# Nanobody substitutions at a polyhydroxyalkanoic acid synthase interface

The starting design is a nanobody (VHH) that sits against a helical stretch and neighbouring loops of its target, a polyhydroxyalkanoic acid synthase from Alphaproteobacteria (the sequence may cover only one domain). All structures and binding effects described here are computed predictions rather than measurements.

Target: MPKPLTLSIPHSLGRAEAKRRLVDGMGEARARLSTVAASVDDSWTDDRLNFRVVALAQTIAGHIDVLDDSVEMEVQLPWALALLADKIKNKVSRQGTLMLEKK

Starting design: EVQLVESGGGLVQPGGSLRLSCAASGGNLYRRVTGWFRQAPGKEREFVAAIIPSASLTAYADSVKGRFTISADNSKNTAYLQMNSLKPEDTAVYYCAKMGSGGAADWGQGTLVTVSS

Structure prediction before any mutation:
Amino acid sequence: MPKPLTLSIPHSLGRAEAKRRLVDGMGEARARLSTVAASVDDSWTDDRLNFRVVALAQTIAGHIDVLDDSVEMEVQLPWALALLADKIKNKVSRQGTLMLEKK
Amino acid sequence: EVQLVESGGGLVQPGGSLRLSCAASGGNLYRRVTGWFRQAPGKEREFVAAIIPSASLTAYADSVKGRFTISADNSKNTAYLQMNSLKPEDTAVYYCAKMGSGGAADWGQGTLVTVSS
């Protein structure tokens, strides 16, 4: 079983504000993914966002935990996407950092 | 139904270059993961390079980094593998693949690359 992709993005927003931005960002991400994805499902359990995306003929599942000073993500990458894992991690980290920076 | 046709293989001397093409029909490559793999006689098929055109992402096996470049032309529904500084160990049948879930893929027929003096 391939190792999951893990990512930690620090922030100074506090849990409530970081969660609110993540909720807004998932709305934007869902809109962008709907042009290329067959399905996007997400749900919250407390401060954990669980997600499942079917795109690129792949199923991508994982979760994001919102903490007081960081956002922690774990993603199960299917075999085909695991070939590009480092590039995917870098792209997601950059977008996540931009989303969590104060305006 | 997706059909993939590789072309551009041949005999080349060490240090030479070749460009392989992978033309797709019955589907498009833009929103898919496309890879190049190769298989030398008596060896297992191994990863060479992959591209996700819609995300502008590429990846390479360590053995080919800096020498090979994968690209795609979406208007022609074609992926390419530019192979420079070829070595005898690059000799193999090269396959392109439109990759699916669970290790599944649509494979082309393969194109032979022979690097020999």

Numbering runs sequentially along each chain, without an antibody numbering scheme. In the binder's CDR1, Arg31 hydrogen-bonds to the backbone of target Thr35 and touches Val36, Arg32 lies against target Leu56 and Ala57, and Val33 meets target Ala80. In CDR2, Ala50, Ile52 and Ala59 gather around target Leu84, while Ala55 and Thr58 make backbone hydrogen bonds to target Lys91 and Lys87, respectively. Framework residues Phe37 and Phe47 cover target Trp79 and Leu83. In CDR3, Met99 rests on the helix, and its backbone and that of Gly100 bond to target Gln58.

Each trial modifies the parent, meaning the best design so far.

(1) The substitutions p.Val33Ala and p.Ile52Val shorten Val33, which touches target Ala80, and Ile52, which spans target Leu56 and Leu84. Predicted affinity falls sharply. The model cannot place the variant reliably; lost hydrophobic contact is a plausible cause, though either substitution could be responsible.

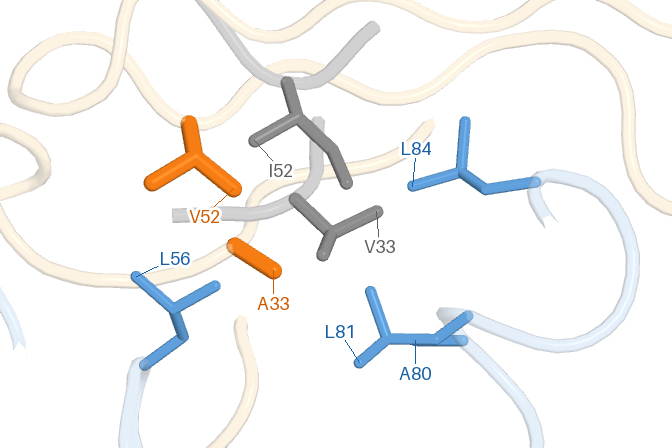
The sites of p.Val33Ala and p.Ile52Val, with old side chains in gray, new ones in orange, and target Leu56, Ala80, Leu81 and Leu84 in blue. Dashes in these pictures mark polar contacts in a single prediction; the text counts only contacts that most of the models share.

(2) Here p.Ile52Ala trims the side chain lying on target Leu56 and Leu84, and p.Ser101Pro replaces a serine that grazes target Ala57 and Gln58. The pair is predicted to be severely damaging. No dependable pose emerges, but alanine is probably too short to bridge the leucines as isoleucine does.

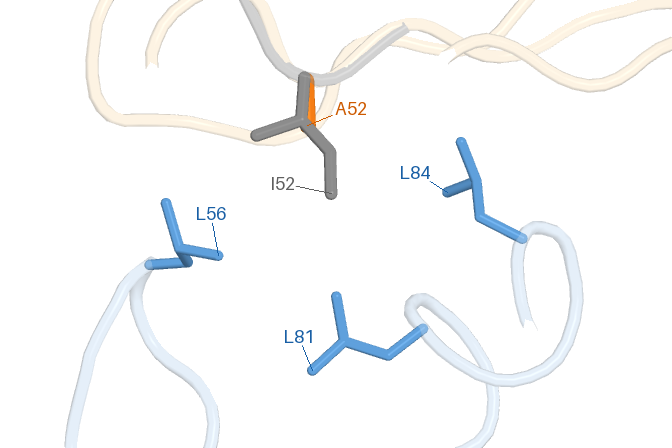
The p.Ile52Ala variant laid onto the parent's pose, beside target Leu56, Leu81 and Leu84.

(3) This trial combines p.Tyr30Arg, p.Thr58Asp and p.Gly103Tyr. In the parent, Tyr30 has no lasting target contact, Thr58 bonds through its backbone to target Lys87, and Gly103 brushes target Trp79. The modelled interaction gets weaker. The variant's placement is uncertain, so contacts cannot explain the loss.

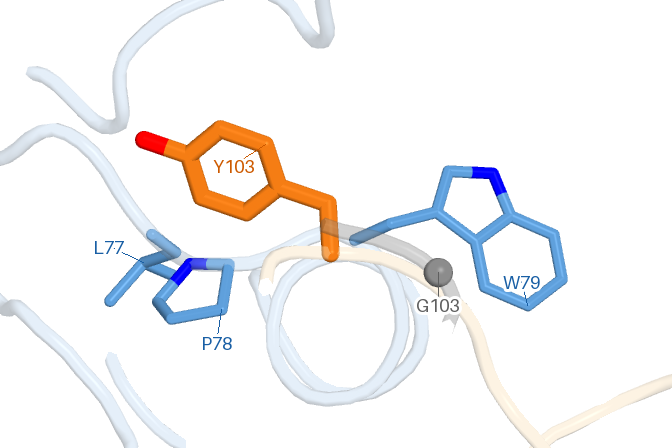
A view of p.Gly103Tyr with target Leu77, Pro78 and Trp79.

(4) Next, p.Tyr30Arg, at a position without steady contact, accompanies p.Gly100Leu, where glycine's backbone bonds to target Gln58. This variant is less likely to bind, by the model, and has no trustworthy pose. Since it shares p.Tyr30Arg with trial 3, the tyrosine may matter indirectly, perhaps by supporting CDR1.

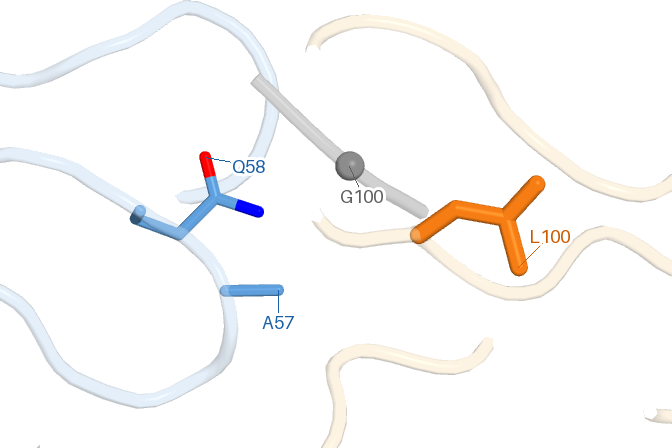
The p.Gly100Leu variant superimposed on the parent's pose, near target Ala57 and Gln58.

(5) The substitutions are p.Thr58Asp, p.Met99Leu and p.Ala104Ser. Binder Thr58 bonds to target Lys87; Met99 bonds to target Gln58 and covers Trp79, Ala80 and Leu83; binder Ala104 has no regular partner. Predicted affinity rises, and the variant becomes the parent. Asp58 retains the backbone bond and adds a salt bridge to target Lys87. Leu99 keeps the methionine's contacts except target Leu83, Ser104 stays unengaged, and Gly100 loses its bond to target Gln58. Pairing a carboxylate with the positive lysine is the likeliest benefit, although the trial does not isolate it.

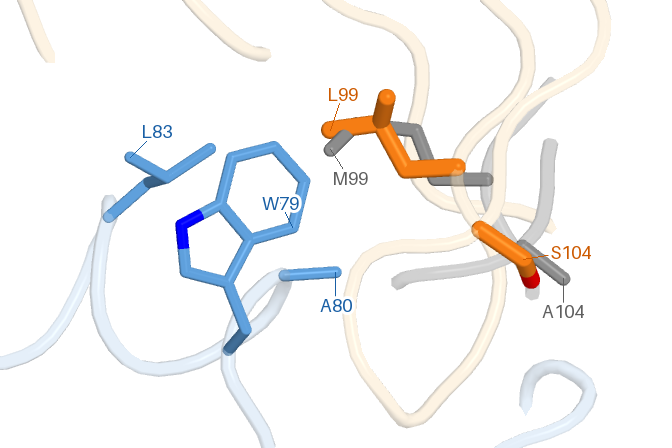
The sites of p.Met99Leu and p.Ala104Ser, with target Trp79, Ala80 and Leu83.

(6) With p.Arg31Phe and p.Ser101Thr, an aromatic ring replaces the arginine against target Val36, and a branched residue replaces the serine skimming target Ala57, Gln58 and Pro78. The combination is predicted to impair binding greatly. No pose is reliable enough to show why, though this edge of the site may prefer a flexible, polar residue at binder position 31.

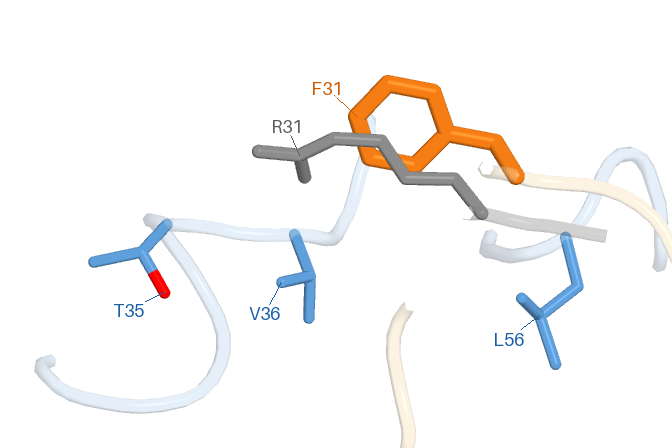
A view of p.Arg31Phe with target Thr35, Val36 and Leu56.

(7) In p.Arg32Asn and p.Ala50Leu, the outgoing residues touch target Ala57 and Leu84, respectively. The modelled interaction gets much weaker. Asn32 only grazes target Leu56 and Ala57, while Leu50 contacts target Leu83 and Leu84. Binder Val33 shifts from target Ala80 to Gln58, binder Leu57 reaches target Leu84, and Ser101 bonds to the backbone of target Thr59. This rearrangement suggests that extra bulk at position 50 displaces the helix from its seat.

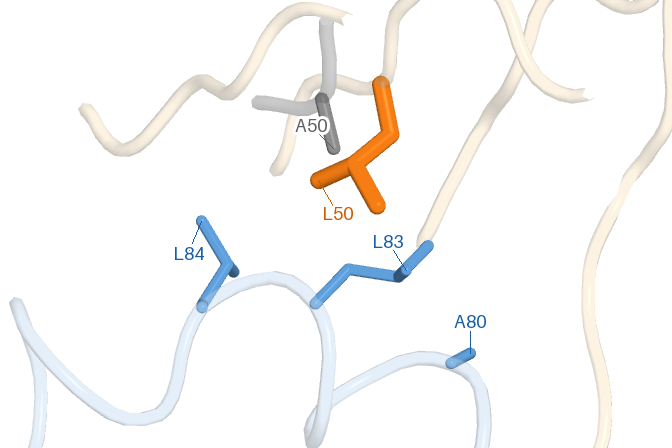
The site of p.Ala50Leu, beside target Ala80, Leu83 and Leu84.

(8) The pair p.Asp58His and p.Gly103Lys changes the aspartate bonded to target Lys87 and the glycine at the fringe of target Trp79. It is predicted to be tolerated, with essentially unchanged binding, and the parent is retained. His58 loses both the salt bridge and the backbone bond, but Lys103 lies against target Trp79 and binder Leu57 meets target Lys91. The added packing may offset the lost polar interactions.

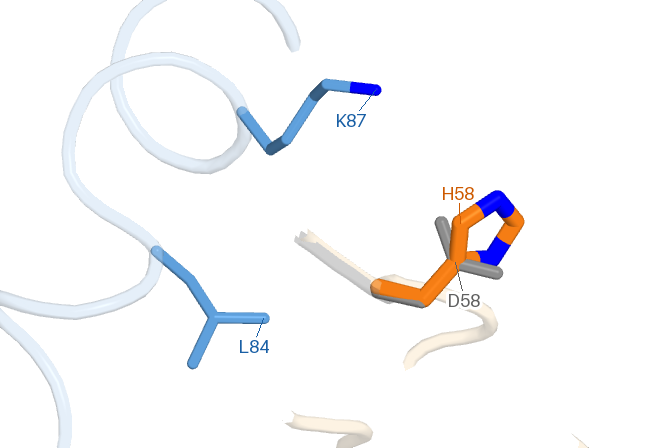
A view of p.Asp58His with target Leu84 and Lys87.

(9) Within CDR1, p.Arg32Phe and p.Val33Leu replace residues resting on target Ala57 and Ala80, respectively. Predicted affinity falls. Phe32 scarcely reaches target Leu56, whereas Leu33 spreads over target Ala80, Leu81 and Leu84. However, Arg31 leaves target Val36 and Phe37 leaves target Trp79, so the longer leucine may prop the surfaces apart elsewhere.

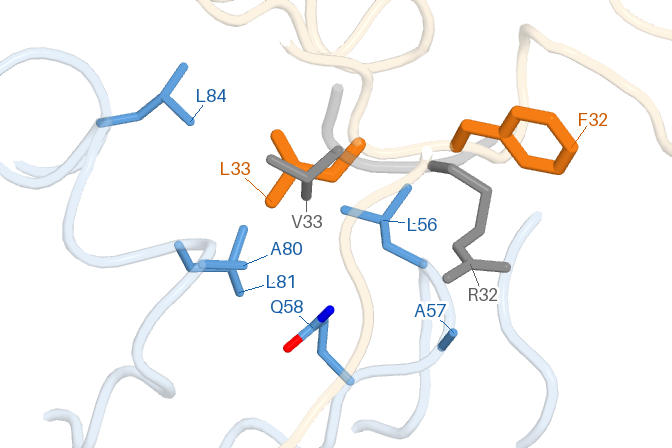
The sites of p.Val33Leu and p.Arg32Phe, with target Leu56, Ala57, Ala80, Leu81 and Leu84.

(10) This trial pairs p.Arg31Pro, at the contact with target Val36, with p.Leu99Val, where leucine bonds to target Gln58 and covers Trp79 and Ala80. By the model, the variant is far less likely to bind. Its pose is unresolved; proline could distort CDR1, and the shorter, beta-branched valine could fall short of the helix.

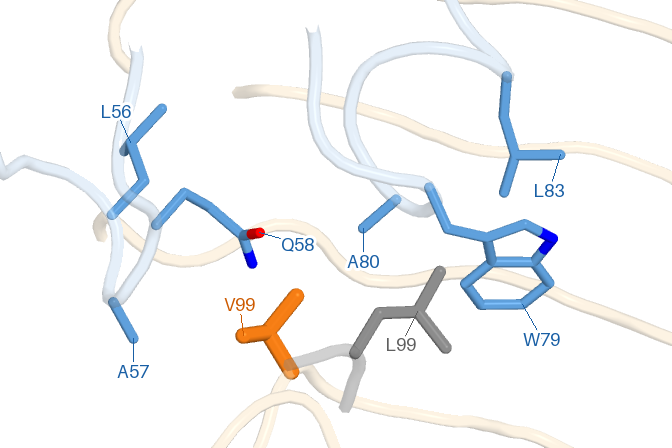
The p.Leu99Val variant laid onto the parent's pose, with target Gln58, Trp79, Ala80 and Leu83.

(11) Now p.Arg32Phe comes with p.Ser101Pro. Arg32 rests on target Ala57, and Ser101 lightly touches target Ala57, Gln58 and Pro78. The pair is predicted to be advantageous and is carried forward. Phe32 only brushes target Leu56, and Pro101 skims target Ala57, Gln58 and Trp79. Binder Leu57 gains target Lys91, while Arg31 loses its packing against target Val36. These contacts explain little, though proline may stiffen CDR3 in a useful shape. The result also points to the substitutions at positions 52 and 33 as the likelier problems in trials 2 and 9.

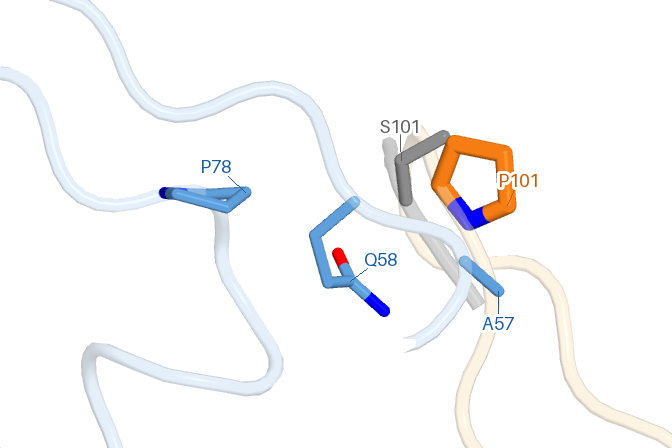
A view of p.Ser101Pro with target Ala57, Gln58 and Pro78.

(12) The substitutions p.Asp58Arg and p.Pro101Ala reverse the charge paired with target Lys87 and remove the proline bordering target Ala57, Gln58 and Trp79. They are predicted to impair binding. Arg58 keeps only marginal contact with target Leu84 and Lys87, while Ala101 gains a backbone-to-backbone hydrogen bond with target Ala57. That bond apparently cannot make up for losing the interactions with the lysine, the proline's rigidity, or both.

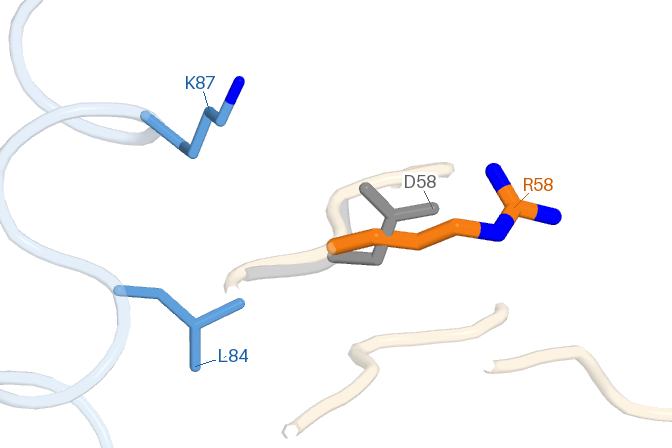
The site of p.Asp58Arg, near target Leu84 and Lys87.

(13) In CDR2, p.Asp58Gly removes the side chain bridging to target Lys87, and p.Ala59Leu enlarges a residue against target Leu84. Predicted affinity drops steeply, and the model settles on no clear arrangement. Glycine cannot form the salt bridge, and leucine may crowd a space suited to alanine.

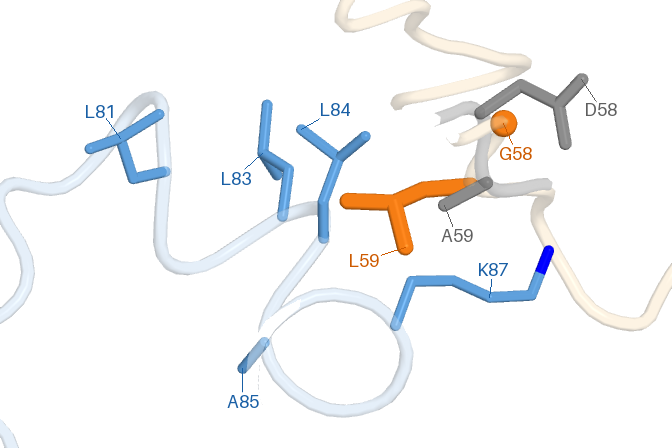
The variant with p.Ala59Leu and p.Asp58Gly superimposed on the parent's pose, beside target Leu83, Leu84 and Lys87.

(14) Here p.Ala50Tyr alters another contact with target Leu84, and p.Gly103Ala alters the faint contact with target Trp79. The pair is predicted to be highly damaging. There is no secure pose to inspect, but the result agrees with trial 7 in suggesting little room around binder position 50.

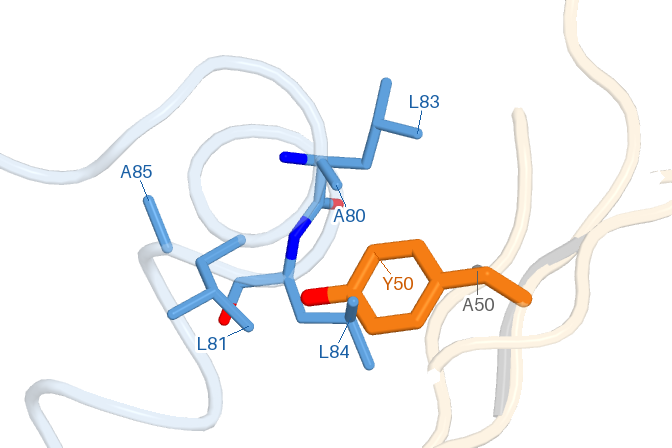
The p.Ala50Tyr variant laid onto the parent's pose, with target Ala80, Leu83 and Leu84.

(15) This trial brings together p.Asn28Ser, p.Ala55Leu and p.Gly100Leu. Asn28 has no persistent contact, Ala55 bonds through its backbone to target Lys91, and Gly100 in this parent does likewise to target Trp79. The modelled interaction weakens. Ser28 remains unengaged, and both leucines lose those bonds and make only glancing contact. Phe32 and Pro101 settle against target Ala57, but Val33 leaves target Leu56 and binder Leu57 leaves target Lys87 and Ile88. A looser hold of CDR2 on the helix is a plausible cause.

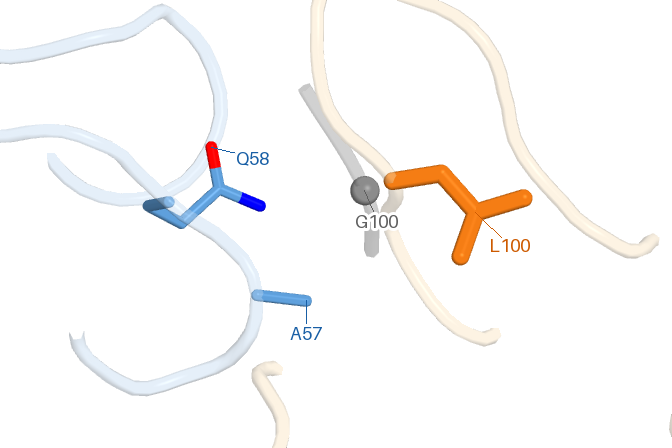
A view of p.Gly100Leu with target Ala57 and Gln58.

(16) Aromatic rings enter through p.Arg31Trp and p.Val33Phe. In the parent, Arg31 hovers at target Thr35, Val36, Leu56 and Ala57, and Val33 rests on target Leu56. Predicted affinity falls a long way. Trp31 meets target Val36 and Phe33 covers target Ala80, Leu83 and Leu84, but Ala50 loses target Leu84 and Leu99 loses its bond to target Gln58. As in trial 9, bulk at position 33 seems to gain local contact at the expense of the wider fit.

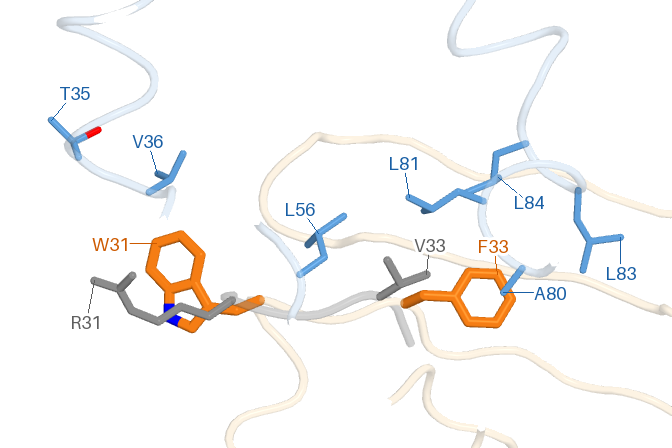
The sites of p.Val33Phe and p.Arg31Trp, with target Val36, Leu56, Ala80, Leu83 and Leu84.

(17) The substitutions are p.Ala50Leu, p.Gly100Ile and p.Gly103Tyr. Ala50 sits against target Leu84, while Gly100 bonds to target Trp79 and Gly103 just reaches it. The model makes this variant much less likely to bind and cannot position it with confidence. Crowding at position 50 is again the suspected cause, although the CDR3 changes may contribute.

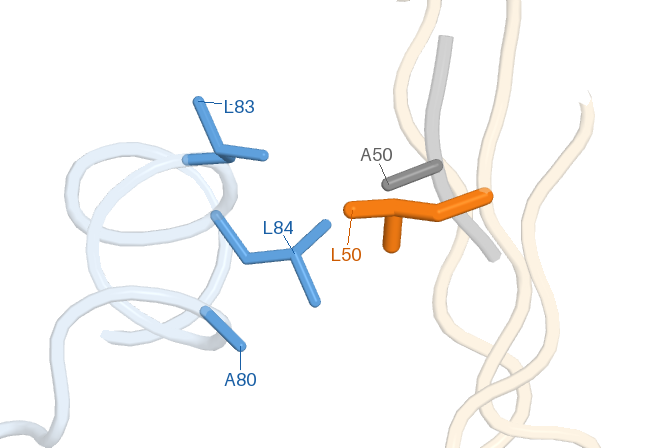
A view of p.Ala50Leu with target Ala80, Leu83 and Leu84.

(18) The pair p.Gly100Leu and p.Gly103Tyr replaces the same glycines, the first bonded to target Trp79 and the second grazing it. The modelled interaction gets stronger, and both substitutions are kept. Leu100 preserves the backbone bond, and Tyr103 lies against the tryptophan. Aromatic packing is the likely gain, though neither substitution is tested alone. Both also appear in unfavorable variants, so their value probably depends on the accompanying changes.

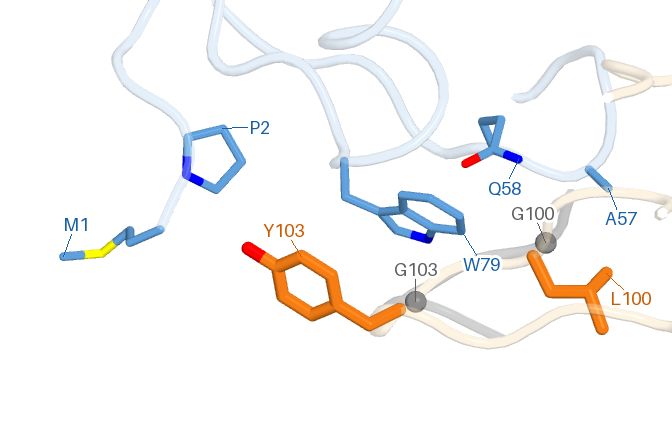
The sites of p.Gly100Leu and p.Gly103Tyr, with target Pro2, Ala57, Gln58 and Trp79.

The best design overall comes from trial 18 and carries p.Arg32Phe, p.Thr58Asp, p.Met99Leu, p.Gly100Leu, p.Ser101Pro, p.Gly103Tyr and p.Ala104Ser. It is predicted to bind far better than the starting design, with moderate confidence in the modelled interface.

Final design: EVQLVESGGGLVQPGGSLRLSCAASGGNLYRFVTGWFRQAPGKEREFVAAIIPSASLDAYADSVKGRFTISADNSKNTAYLQMNSLKPEDTAVYYCAKLLPGYSADWGQGTLVTVSS

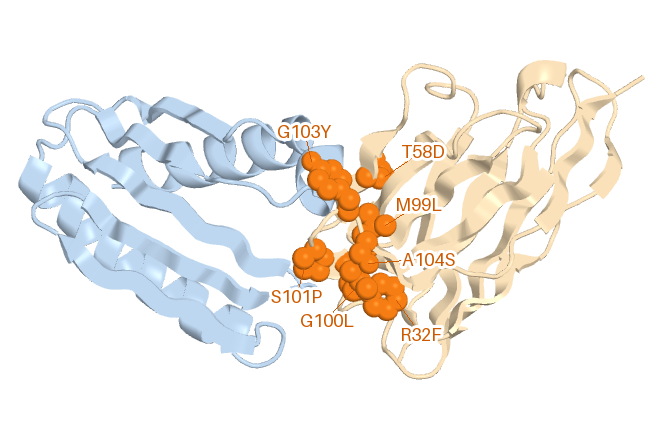
The whole final complex, with the target in pale blue, the binder in pale orange and side chains that differ from the start as orange spheres.

Against this target, the predictions favor a close hydrophobic fit built from modest side chains. Binder Ala50 and Ala59 leave room for target Leu84, Ile52 spans target Leu84 and Leu56, and Val33 adds to the Leu56 contact. Larger residues suit target Trp79, which binder Phe37, Leu99 and Tyr103 surround, while Phe47 covers target Leu83.

At the helix's lysines, the predictions favor an acidic residue at binder position 58 to pair with target Lys87, and an aliphatic binder Leu57 along target Lys87, Ile88 and Lys91. The preferred pose keeps backbone hydrogen bonds from binder Ala55, Asp58, Leu99 and Leu100 to target Lys91, Lys87, Gln58 and Trp79, respectively, and a bond from Arg31 to the backbone of target Thr35. Binder Phe32 and Pro101 are favored together despite little direct contact.

The changes to avoid, judging from predictions for combined substitutions, are enlarging binder positions 50, 55 or 59, resizing Val33, shortening Ile52 or Leu99, replacing Arg31 with an aromatic residue or proline, and placing arginine at positions 30 or 58. In these models, added bulk fits best around target Trp79 and poorly around target Leu84.